User: What chemical problem does this site pose? The target is a DUF4276 family protein from Aphanizomenonaceae, and the binder is a 64-residue minibinder.

Target: MKNVLEIILPKLIPEHISYICIPHQGKQDLCKSIPKKITAFRFKPETKFIIVHDQDSHDCIKLKSELLEICQNTENQNILIRIICHELESWFLGDLAAVEKAYVLKPQSLSHKQNKSKFRNPDQLNSAKAELRKLVTEYYPGTHSKAIAPYLSLTENKSRSFQIFLDGIKKILN

Starting binder: EEEREIIITVDNDEELRRLAELARRNGFSYEILRRRRRRGRRSFELRIRFPSGDNNTIFIILFV

Predicted complex (target, then binder):
């Protein structure tokens, strides 16, 4: 996730707005950190917080409710929470042209598959990572997510999870 | 005129580095007020100061 966020966020956040990405070691580390950071920045009310968690094996609705409760206890209204369903690789399967470019494949060798039923709704796949590995010769999440992310379209992606993430960031910027 | 300040506990060297970089990019000053080590884990109390007239938006992304 870190590599993808570091590539995508500069494209969404205007250059004059400063931001910082702070990685955490799982749900409990993140949950402890949230109130500390929000409380510390109370004297700079122009600060906005974006909380991102992958679904992993968690219940998406329960996870979002837990994070929302923690944030409501801080009484800060400048917080965005986004859960990535189910796997980050759903974002890549939503843009097979980006995958094709990253792997330097023949033009339209993957992108022509985008309209097949499987790839019209990649968020519905239980194992987006396994499906991606069927399409390419090798996939290592750290290395290849960094290679694919620069080519991801911000306007043409079949992953609704990705669109919801982008829309959330655009709304908090306004 | 006056400065405002943030006092924050940071739980590791990497978080300290990232917050110091944020301060530098915004032209804020920072100072490490306290260093604490317990069982090989380091933590820091960091002060960041900025002008009271500073109204620029900062985004803090917390993620897993």
């Amino acid at each position: 996730m870190k590599n993808v966020l570091e590539i995508i966020l500069p494209k969404l956040i205007p250059e004059h707005i400063s931001y910082i990405c702070i990685p955490h070691q799982g749900k409990q580390d993140l949950c402890k950190s949230i109130p500390k950071k929000i409380t510390a920045f109370r004297f700079k009310p122009e600060t906005k917080f974006i909380i991102v968690h992958d679904q992993d094996s968690h219940d998406c609705i329960k996870l979002k409710s837990e994070l929302l409760e923690i944030c409501q206890n801080t009484e800060n209204q400048n917080i965005l929470i986004r859960i990535i369903c189910h796997e980050l690789e759903s974002w890549f399967l939503g843009d097979l042209a980006a995958v094709e470019k990253a792997y330097v494949l023949k033009p339209q060798s993957l992108s022509h598959k985008q309209n097949k039923s499987k790839f019209r709704n990649p968020d519905q796949l239980n194992s987006a990572k396994a499906e991606l590995r069927k399409l390419v010769t090798e996939y290592y999440p750290g290395t290849h997510s960094k290679a694919i992310a620069p080519y991801l379209s911000l306007t043409e992606n079949k992953s609704r999870s990705f669109q919801i993430f982008l829309d959330g960031i655009k709304k908090i910027l306004n | 005129e006056e400065e405002r300040e943030i006092i924050i506990t940071v739980d590791n060297d990497e978080e300290l580095r990232r917050l110091a970089e944020l301060a530098r990019r915004n032209g804020f000053s920072y100072e490490i007020l306290r260093r604490r080590r317990r069982r090989g884990r380091r933590s820091f109390e960091l002060r960041i100061r900025f002008p009271s007239g500073d109204n620029n938006t900062i985004f803090i992304i917390l993620f897993v």

Advisor: The site combines open backbone edges, which need hydrogen-bond partners, with oily side chains bordered by lysines. The binder's last strand slots between two target strands, around the target's Ile20 and Ile50, while its first strand and helix cover the flanks. All structures and binding effects here are computed and may be mistaken.

User: The binder's Ile6, on its first strand, rests against the target's Ala40 and Phe41. Estimate whether I6L improves, impairs, or maintains binding.

Advisor: It likely impairs it severely, and no reliable bound arrangement emerges. Leucine is similarly oily but branches farther from the backbone, so isoleucine's shape or its preference for strands may matter.

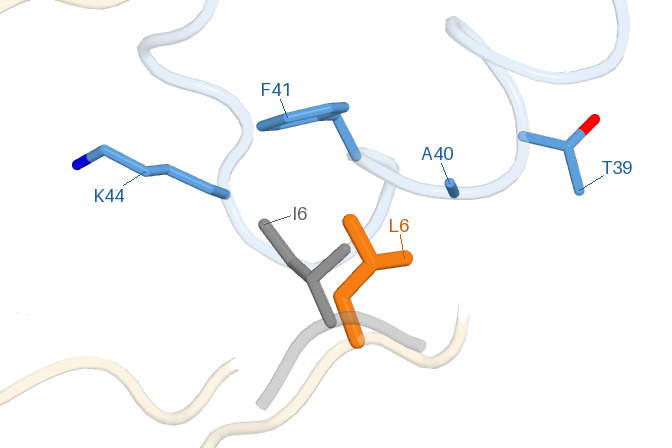
I6L laid onto the earlier design's pose, with the old side chain gray, the new one orange, and target residues including Ala40 and Phe41 blue. Dashes in these pictures mark polar contacts in a single prediction; a bond that most other predictions lack is treated as absent in the text.

User: The binder's Thr9, on the same strand, has no lasting target contact. What happens to predicted binding with T9E?

Advisor: It improves, and this candidate becomes the running best. Glu9 forms a salt bridge with the target's Lys36, which probably outweighs the binder's Asp11 now lying near the like-charged target Asp29.

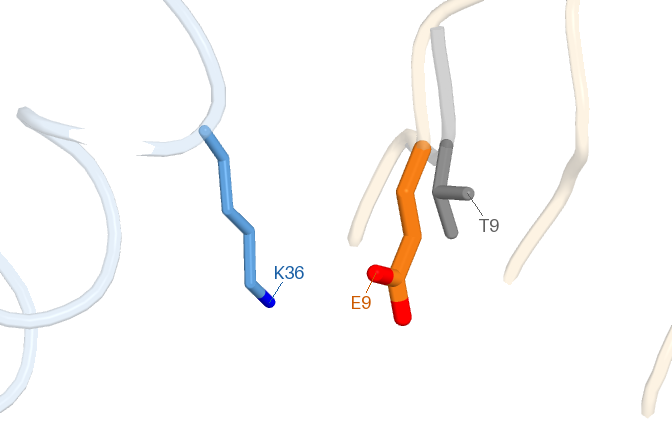
T9E beside the target's Lys36.

User: The binder's terminal Val64 touches the target's Gly26, Leu30 and His53 and pairs with the backbone of Val52. Is the V64W variant predicted to bind more tightly than the running best?

Advisor: No, about as tightly, so valine stays. Tryptophan leaves the target's Leu30, picks up His24 and Gln25, and adds a backbone bond to Asp54. The gains and losses may cancel.

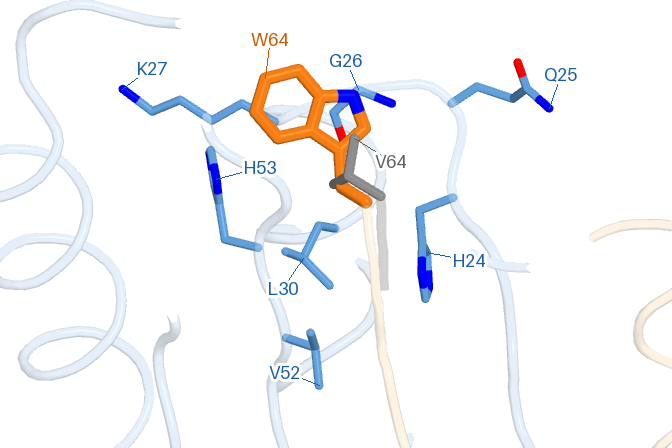
V64W among the target's His24, Gln25, Gly26, Leu30 and His53.

User: The binder's Arg4 hydrogen-bonds to the backbone of target Phe43, and Glu9 pairs with target Lys36. Its Phe59, on the last strand, nestles among the target's Ile17, Tyr19, Lys48, Ile50, Ile172 and Leu173. Is predicted binding better after R4L+E9D+F59E, or not?

Advisor: Not. It's much worse. Leu4 trades the hydrogen bond for contact with the target's Phe41 and Lys44, and the shorter Asp9 loses the salt bridge. Glu59 keeps its backbone pairing but touches only the target's Ile17 and Leu173. A charge in that oily pocket is plausibly costly, though any of these mutations could contribute.

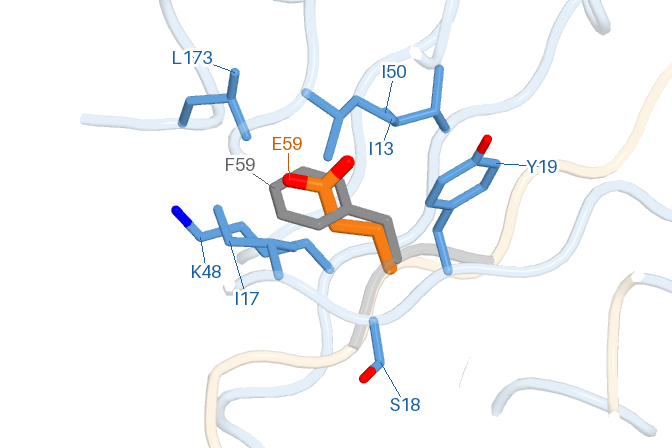
F59E near the target's Ile17, Tyr19, Ile50 and Leu173.

User: The binder's helix residue Asn26 hydrogen-bonds to the target's Ser18. I need a binder at least as good as the running best. Is N26H expected to clear that bar?

Advisor: No, it falls far short. Histidine keeps the bond and adds packing against Ser18, so the local contacts don't explain the drop. Elsewhere, the binder's Arg4 loses its hydrogen bond and its Ile8 leaves the target's Ala40 and Phe41, suggesting a wider shift.

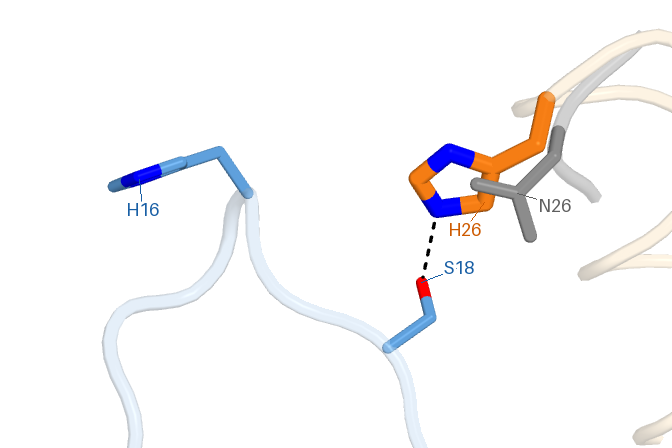
N26H beside the target's His16 and Ser18.

User: The binder's Ile8 lies against the target's Lys37, Ala40 and Phe41. Its Phe50, on the third strand, touches target Lys44, and its Ile58, on the last, touches target Ser18 and Lys44. Estimate the effect of I8W+F50L+I58V on binding.

Advisor: It likely impairs it greatly, leaving no trustworthy model of the complex. Tryptophan may be too bulky against the target's helix, but this candidate can't separate the mutations.

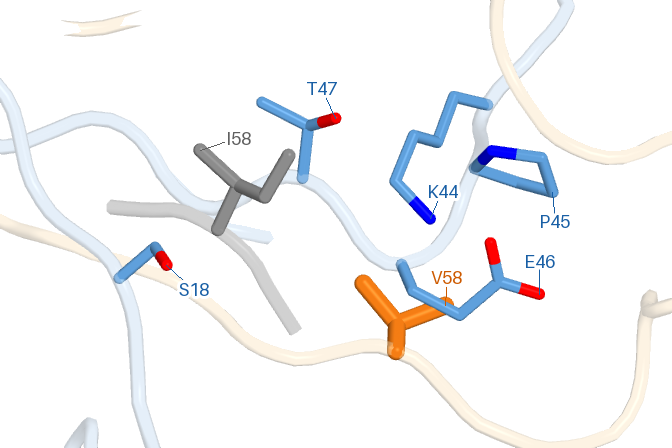
I58V laid onto the earlier design's pose, near the target's Ser18, Lys44 and Thr47.

User: The binder's loop residue Phe28 leans on the target's Lys44. What do the predictions say if we go with F28W?

Advisor: Binding improves, giving a new running best. Trp28 still touches Lys44, and its broader ring may cover the lysine's hydrocarbon stem better. The binder's Asp54 also gains a backbone bond to that lysine, while its Asn55 and Ile58 reach the target's Glu46 and Phe41, respectively.

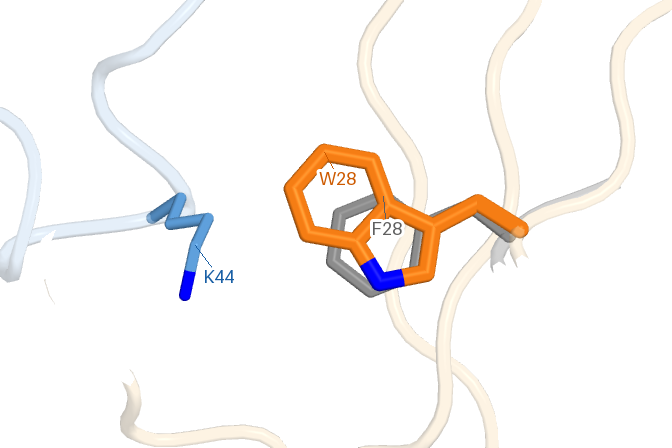
F28W beside the target's Lys44.

User: The binder's helix residue Leu22 touches target Ile20, its loop residue Gly53 has no stable contact, and Phe59 occupies the pocket by target Tyr19 and Ile50. Is L22F+G53S+F59I modelled to bind more tightly than the running best?

Advisor: Yes, more tightly, and all three carry forward. Phe22 spreads across the target's Ser18, Tyr19 and Ile20, while Ser53 has no steady partner. Ile59 gives up the target's Ile172 and Leu173 but reaches Ile13. Wider helix packing and a strand-favoring isoleucine could both help, though neither is tested alone.

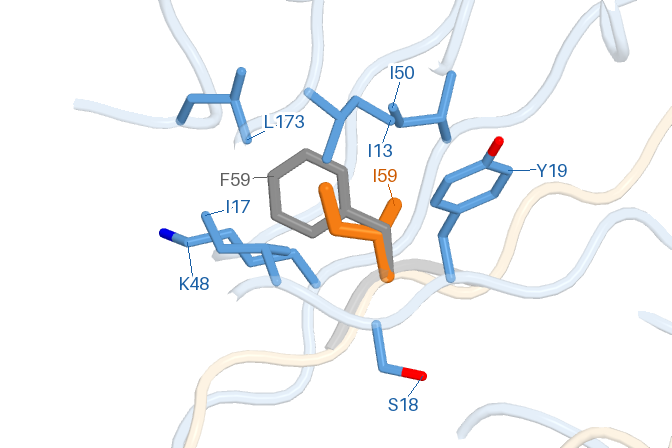
F59I among the target's Ile13, Ile17, Tyr19, Lys48 and Ile50.

User: The binder's Arg25, on the helix, hydrogen-bonds to the backbone of target Tyr19. Is computed binding better after R25N?

Advisor: Not better; essentially unchanged, so arginine stays. Asparagine makes no lasting contact, suggesting that this bond adds little, perhaps because water can replace it.

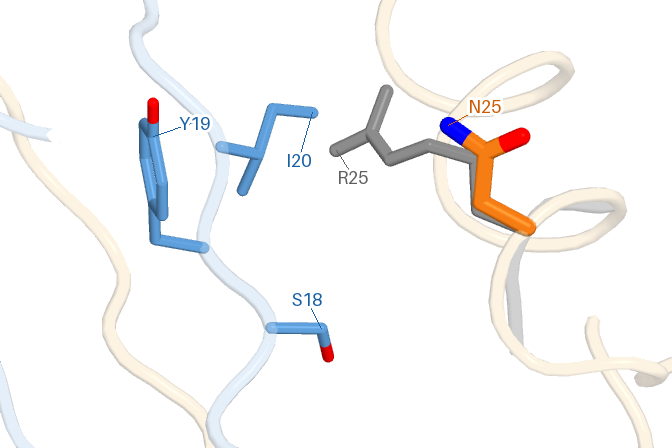
R25N near the target's Ser18, Tyr19 and Ile20.

User: The binder's Arg4 and Asn26 bond to the target's Phe43 and Ser18, respectively, and Ile59 fills the pocket by target Ile13 and Tyr19. Is R4K+N26Q+I59L predicted to be at least as good as the running best?

Advisor: Yes, it roughly matches it, without replacing it. Lys4 only grazes Phe43, Gln26 keeps the bond to Ser18, and Leu59 exchanges the target's Ile17 for Leu173. The pocket seems to accept different hydrophobic shapes, and flexible glutamine may fit where histidine's ring does not.

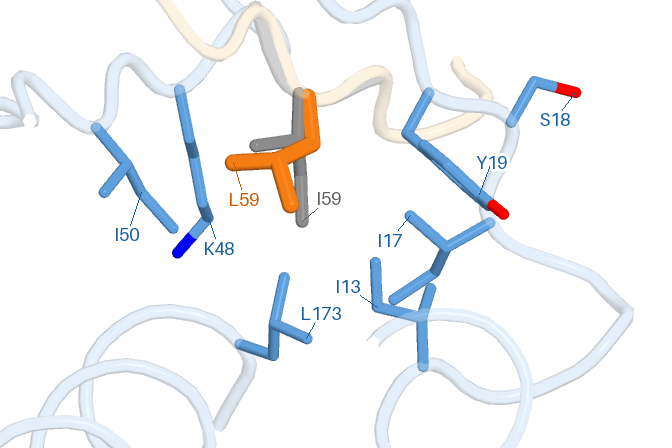
I59L among the target's Ile13, Ile17, Tyr19, Ile50 and Leu173.

User: The binder's Phe50 sits against the target's Lys44. Estimate whether F50H improves, impairs, or maintains binding.

Advisor: It likely maintains it, and phenylalanine is kept. Histidine also rests on Lys44, and the binder's Asp54 regains a backbone bond to that lysine. A more polar ring apparently serves about as well here.

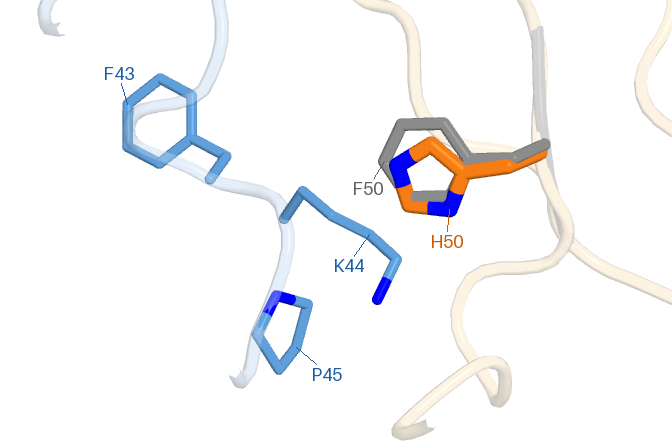
F50H near the target's Phe43, Lys44 and Pro45.

User: The binder's Ile8 now contacts the target's Lys37 and Ala40. What happens to predicted binding with I8A?

Advisor: It gets much weaker, with no dependable pose. Alanine probably leaves a gap against the target's helix and may destabilize the strand. Together with the tryptophan candidate, this hints that the spot needs a medium-sized side chain.

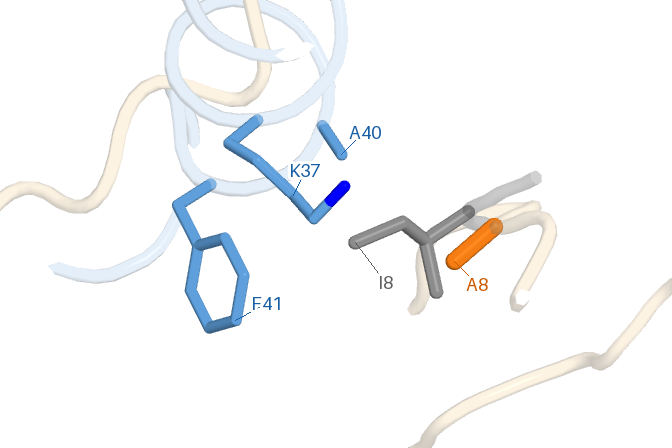
I8A laid onto the earlier design's pose, near the target's Lys37, Ala40 and Phe41.

User: The binder's Arg4 donates a hydrogen bond to the backbone of target Phe43. Is R4K alone expected to bind more tightly than the running best?

Advisor: No, about as tightly, so Arg4 remains. Lysine keeps the charge but merely brushes Phe43. The bond appears dispensable, so its loss alone is unlikely to explain the earlier large drops.

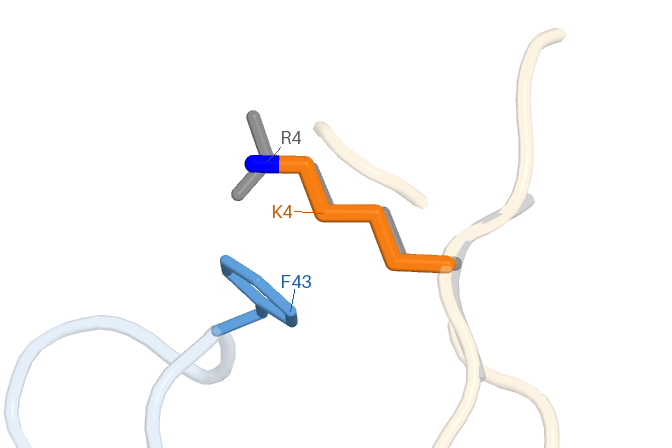
R4K beside the target's Phe43.

User: The binder's helix residue Leu19 touches target Ile20, Phe50 touches target Lys44, and Ile59 sits among the target's Ile13, Ile17, Tyr19, Lys48 and Ile50. Is predicted binding better after L19A+F50Y+I59K, or not?

Advisor: Not. It's far worse. Ala19 scarcely reaches Ile20, while Tyr50 stays on Lys44. Lys59 loses the pocket packing and its backbone pairing with the target's Ser18 and Ile20, instead bonding to Ser18 and the backbone of Lys48. The charge may dislodge the strand, but the thinner helix packing could share the blame.

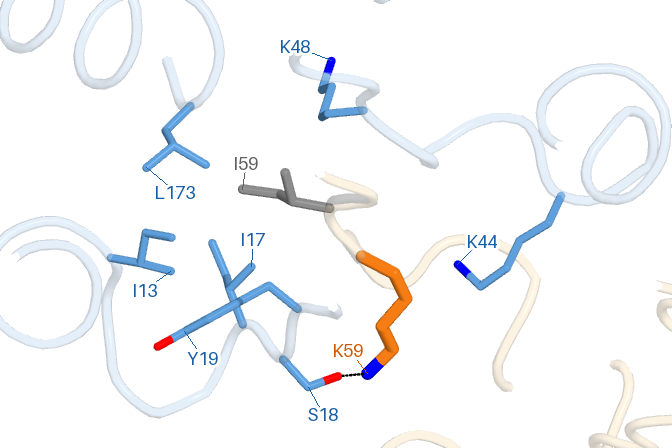
I59K near the target's Ile17, Ser18, Tyr19 and Lys48.

User: The binder's helix residue Glu14 skims the target's Lys2 and Pro23, and its Arg41, on the third strand, has no steady contact. Its loop residue Asn56 makes a backbone bond with target Lys44. Does E14Q+R41P+N56I at least equal the running best in the predictions?

Advisor: No, it falls well short. Gln14 and Pro41 have no stable target contacts, and Ile56 loses the bond and touches target Ile17 instead. The binder's Glu9 salt bridge and Arg4 hydrogen bond also vanish. Proline, lacking a backbone NH, could disrupt its strand, or isoleucine could reshape the loop; neither is isolated.

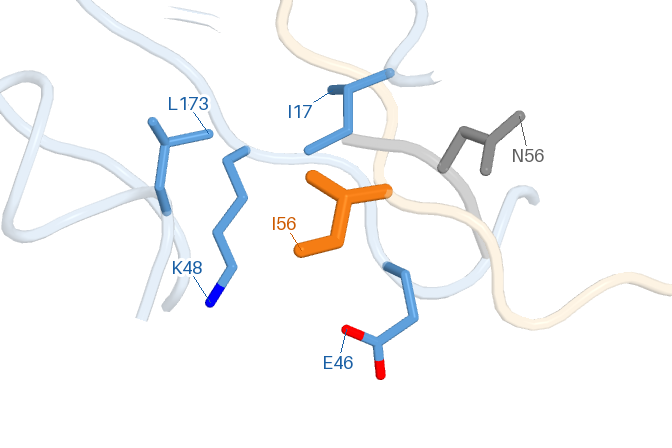
N56I with the old binder laid onto the new pose, near the target's Ile17, Glu46 and Lys48.

User: The binder's Ile58 touches the target's Phe41, Lys44 and Thr47 and pairs with the backbone of Glu46 and Lys48. Estimate what I58V alone does to binding.

Advisor: It likely maintains it, so isoleucine stays. Valine keeps the pairing but loses target Phe41, which the binder's Phe22 now touches, perhaps compensating. This points toward the other mutations in I8W+F50L+I58V, although the surrounding design has since changed.

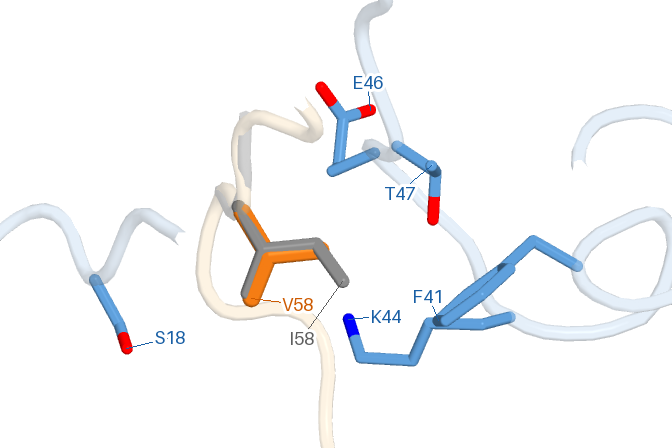
I58V near the target's Phe41, Lys44, Glu46 and Thr47.

User: The binder's Glu14 lightly touches the target's Lys2 and Pro23. What happens to computed binding with just E14Q?

Advisor: Nothing really; it's roughly unchanged, and glutamate is retained. Glutamine only brushes Pro23. The charge seems unimportant, which implicates R41P, N56I or the combination in the earlier drop.

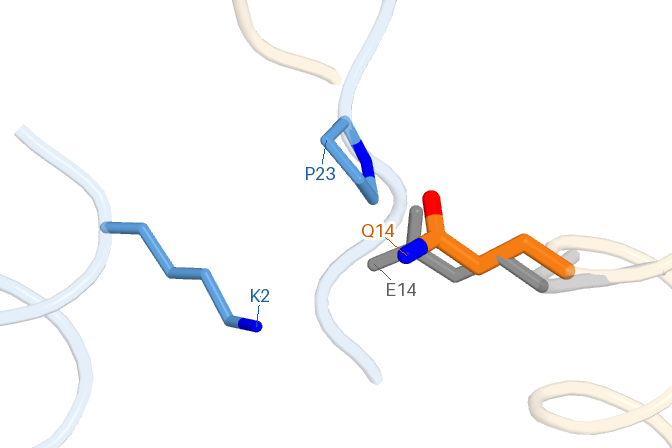
E14Q near the target's Lys2 and Pro23.

User: Which design is best overall?

Advisor: The one carrying T9E+L22F+F28W+G53S+F59I. It is predicted to bind far better than the start, with a confidently modelled interface.

Final binder: EEEREIIIEVDNDEELRRLAEFARRNGWSYEILRRRRRRGRRSFELRIRFPSSDNNTIIIILFV

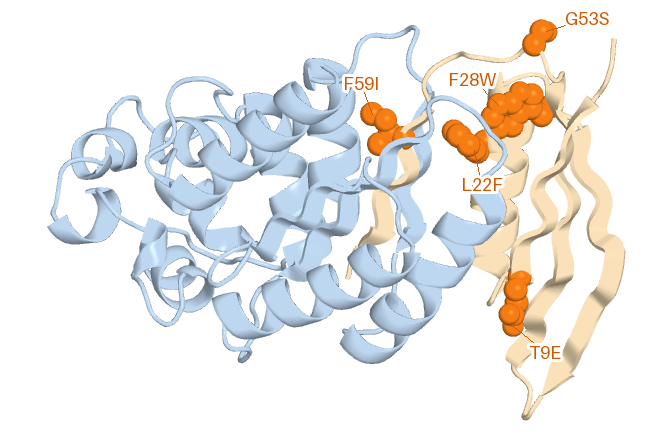
The whole final complex, with the target pale blue, the binder pale orange, and side chains that differ from the start as orange spheres.

User: What does this target want from a binder?

Advisor: The predictions favor a hydrophobic strand at binder positions 58 to 64, paired along its backbone with target strands on both sides. Its Ile60, Ile61, Leu62 and Phe63 pack extensively, though no candidate varies them. Binder position 59 suits isoleucine or leucine, 58 accepts valine, and 64 accepts tryptophan.

On the binder's flanks, they favor isoleucine at 6 and 8 against the target's helix, glutamate at 9 for target Lys36, and tryptophan at 28 and a ring at 50 against target Lys44. Leu19 and Phe22 cover target Ile20, though their separate contributions are unknown, and an amide at binder position 26 suits target Ser18. Binder positions 4, 14 and 25 tolerate the polar swaps tried.

The clearest things to avoid are leucine at 6, alanine at 8 and histidine at 26, each predicted to be very costly alone. A charge at 59, tryptophan at 8, proline at 41 and isoleucine at 56 are also suspect, but appear only alongside other mutations.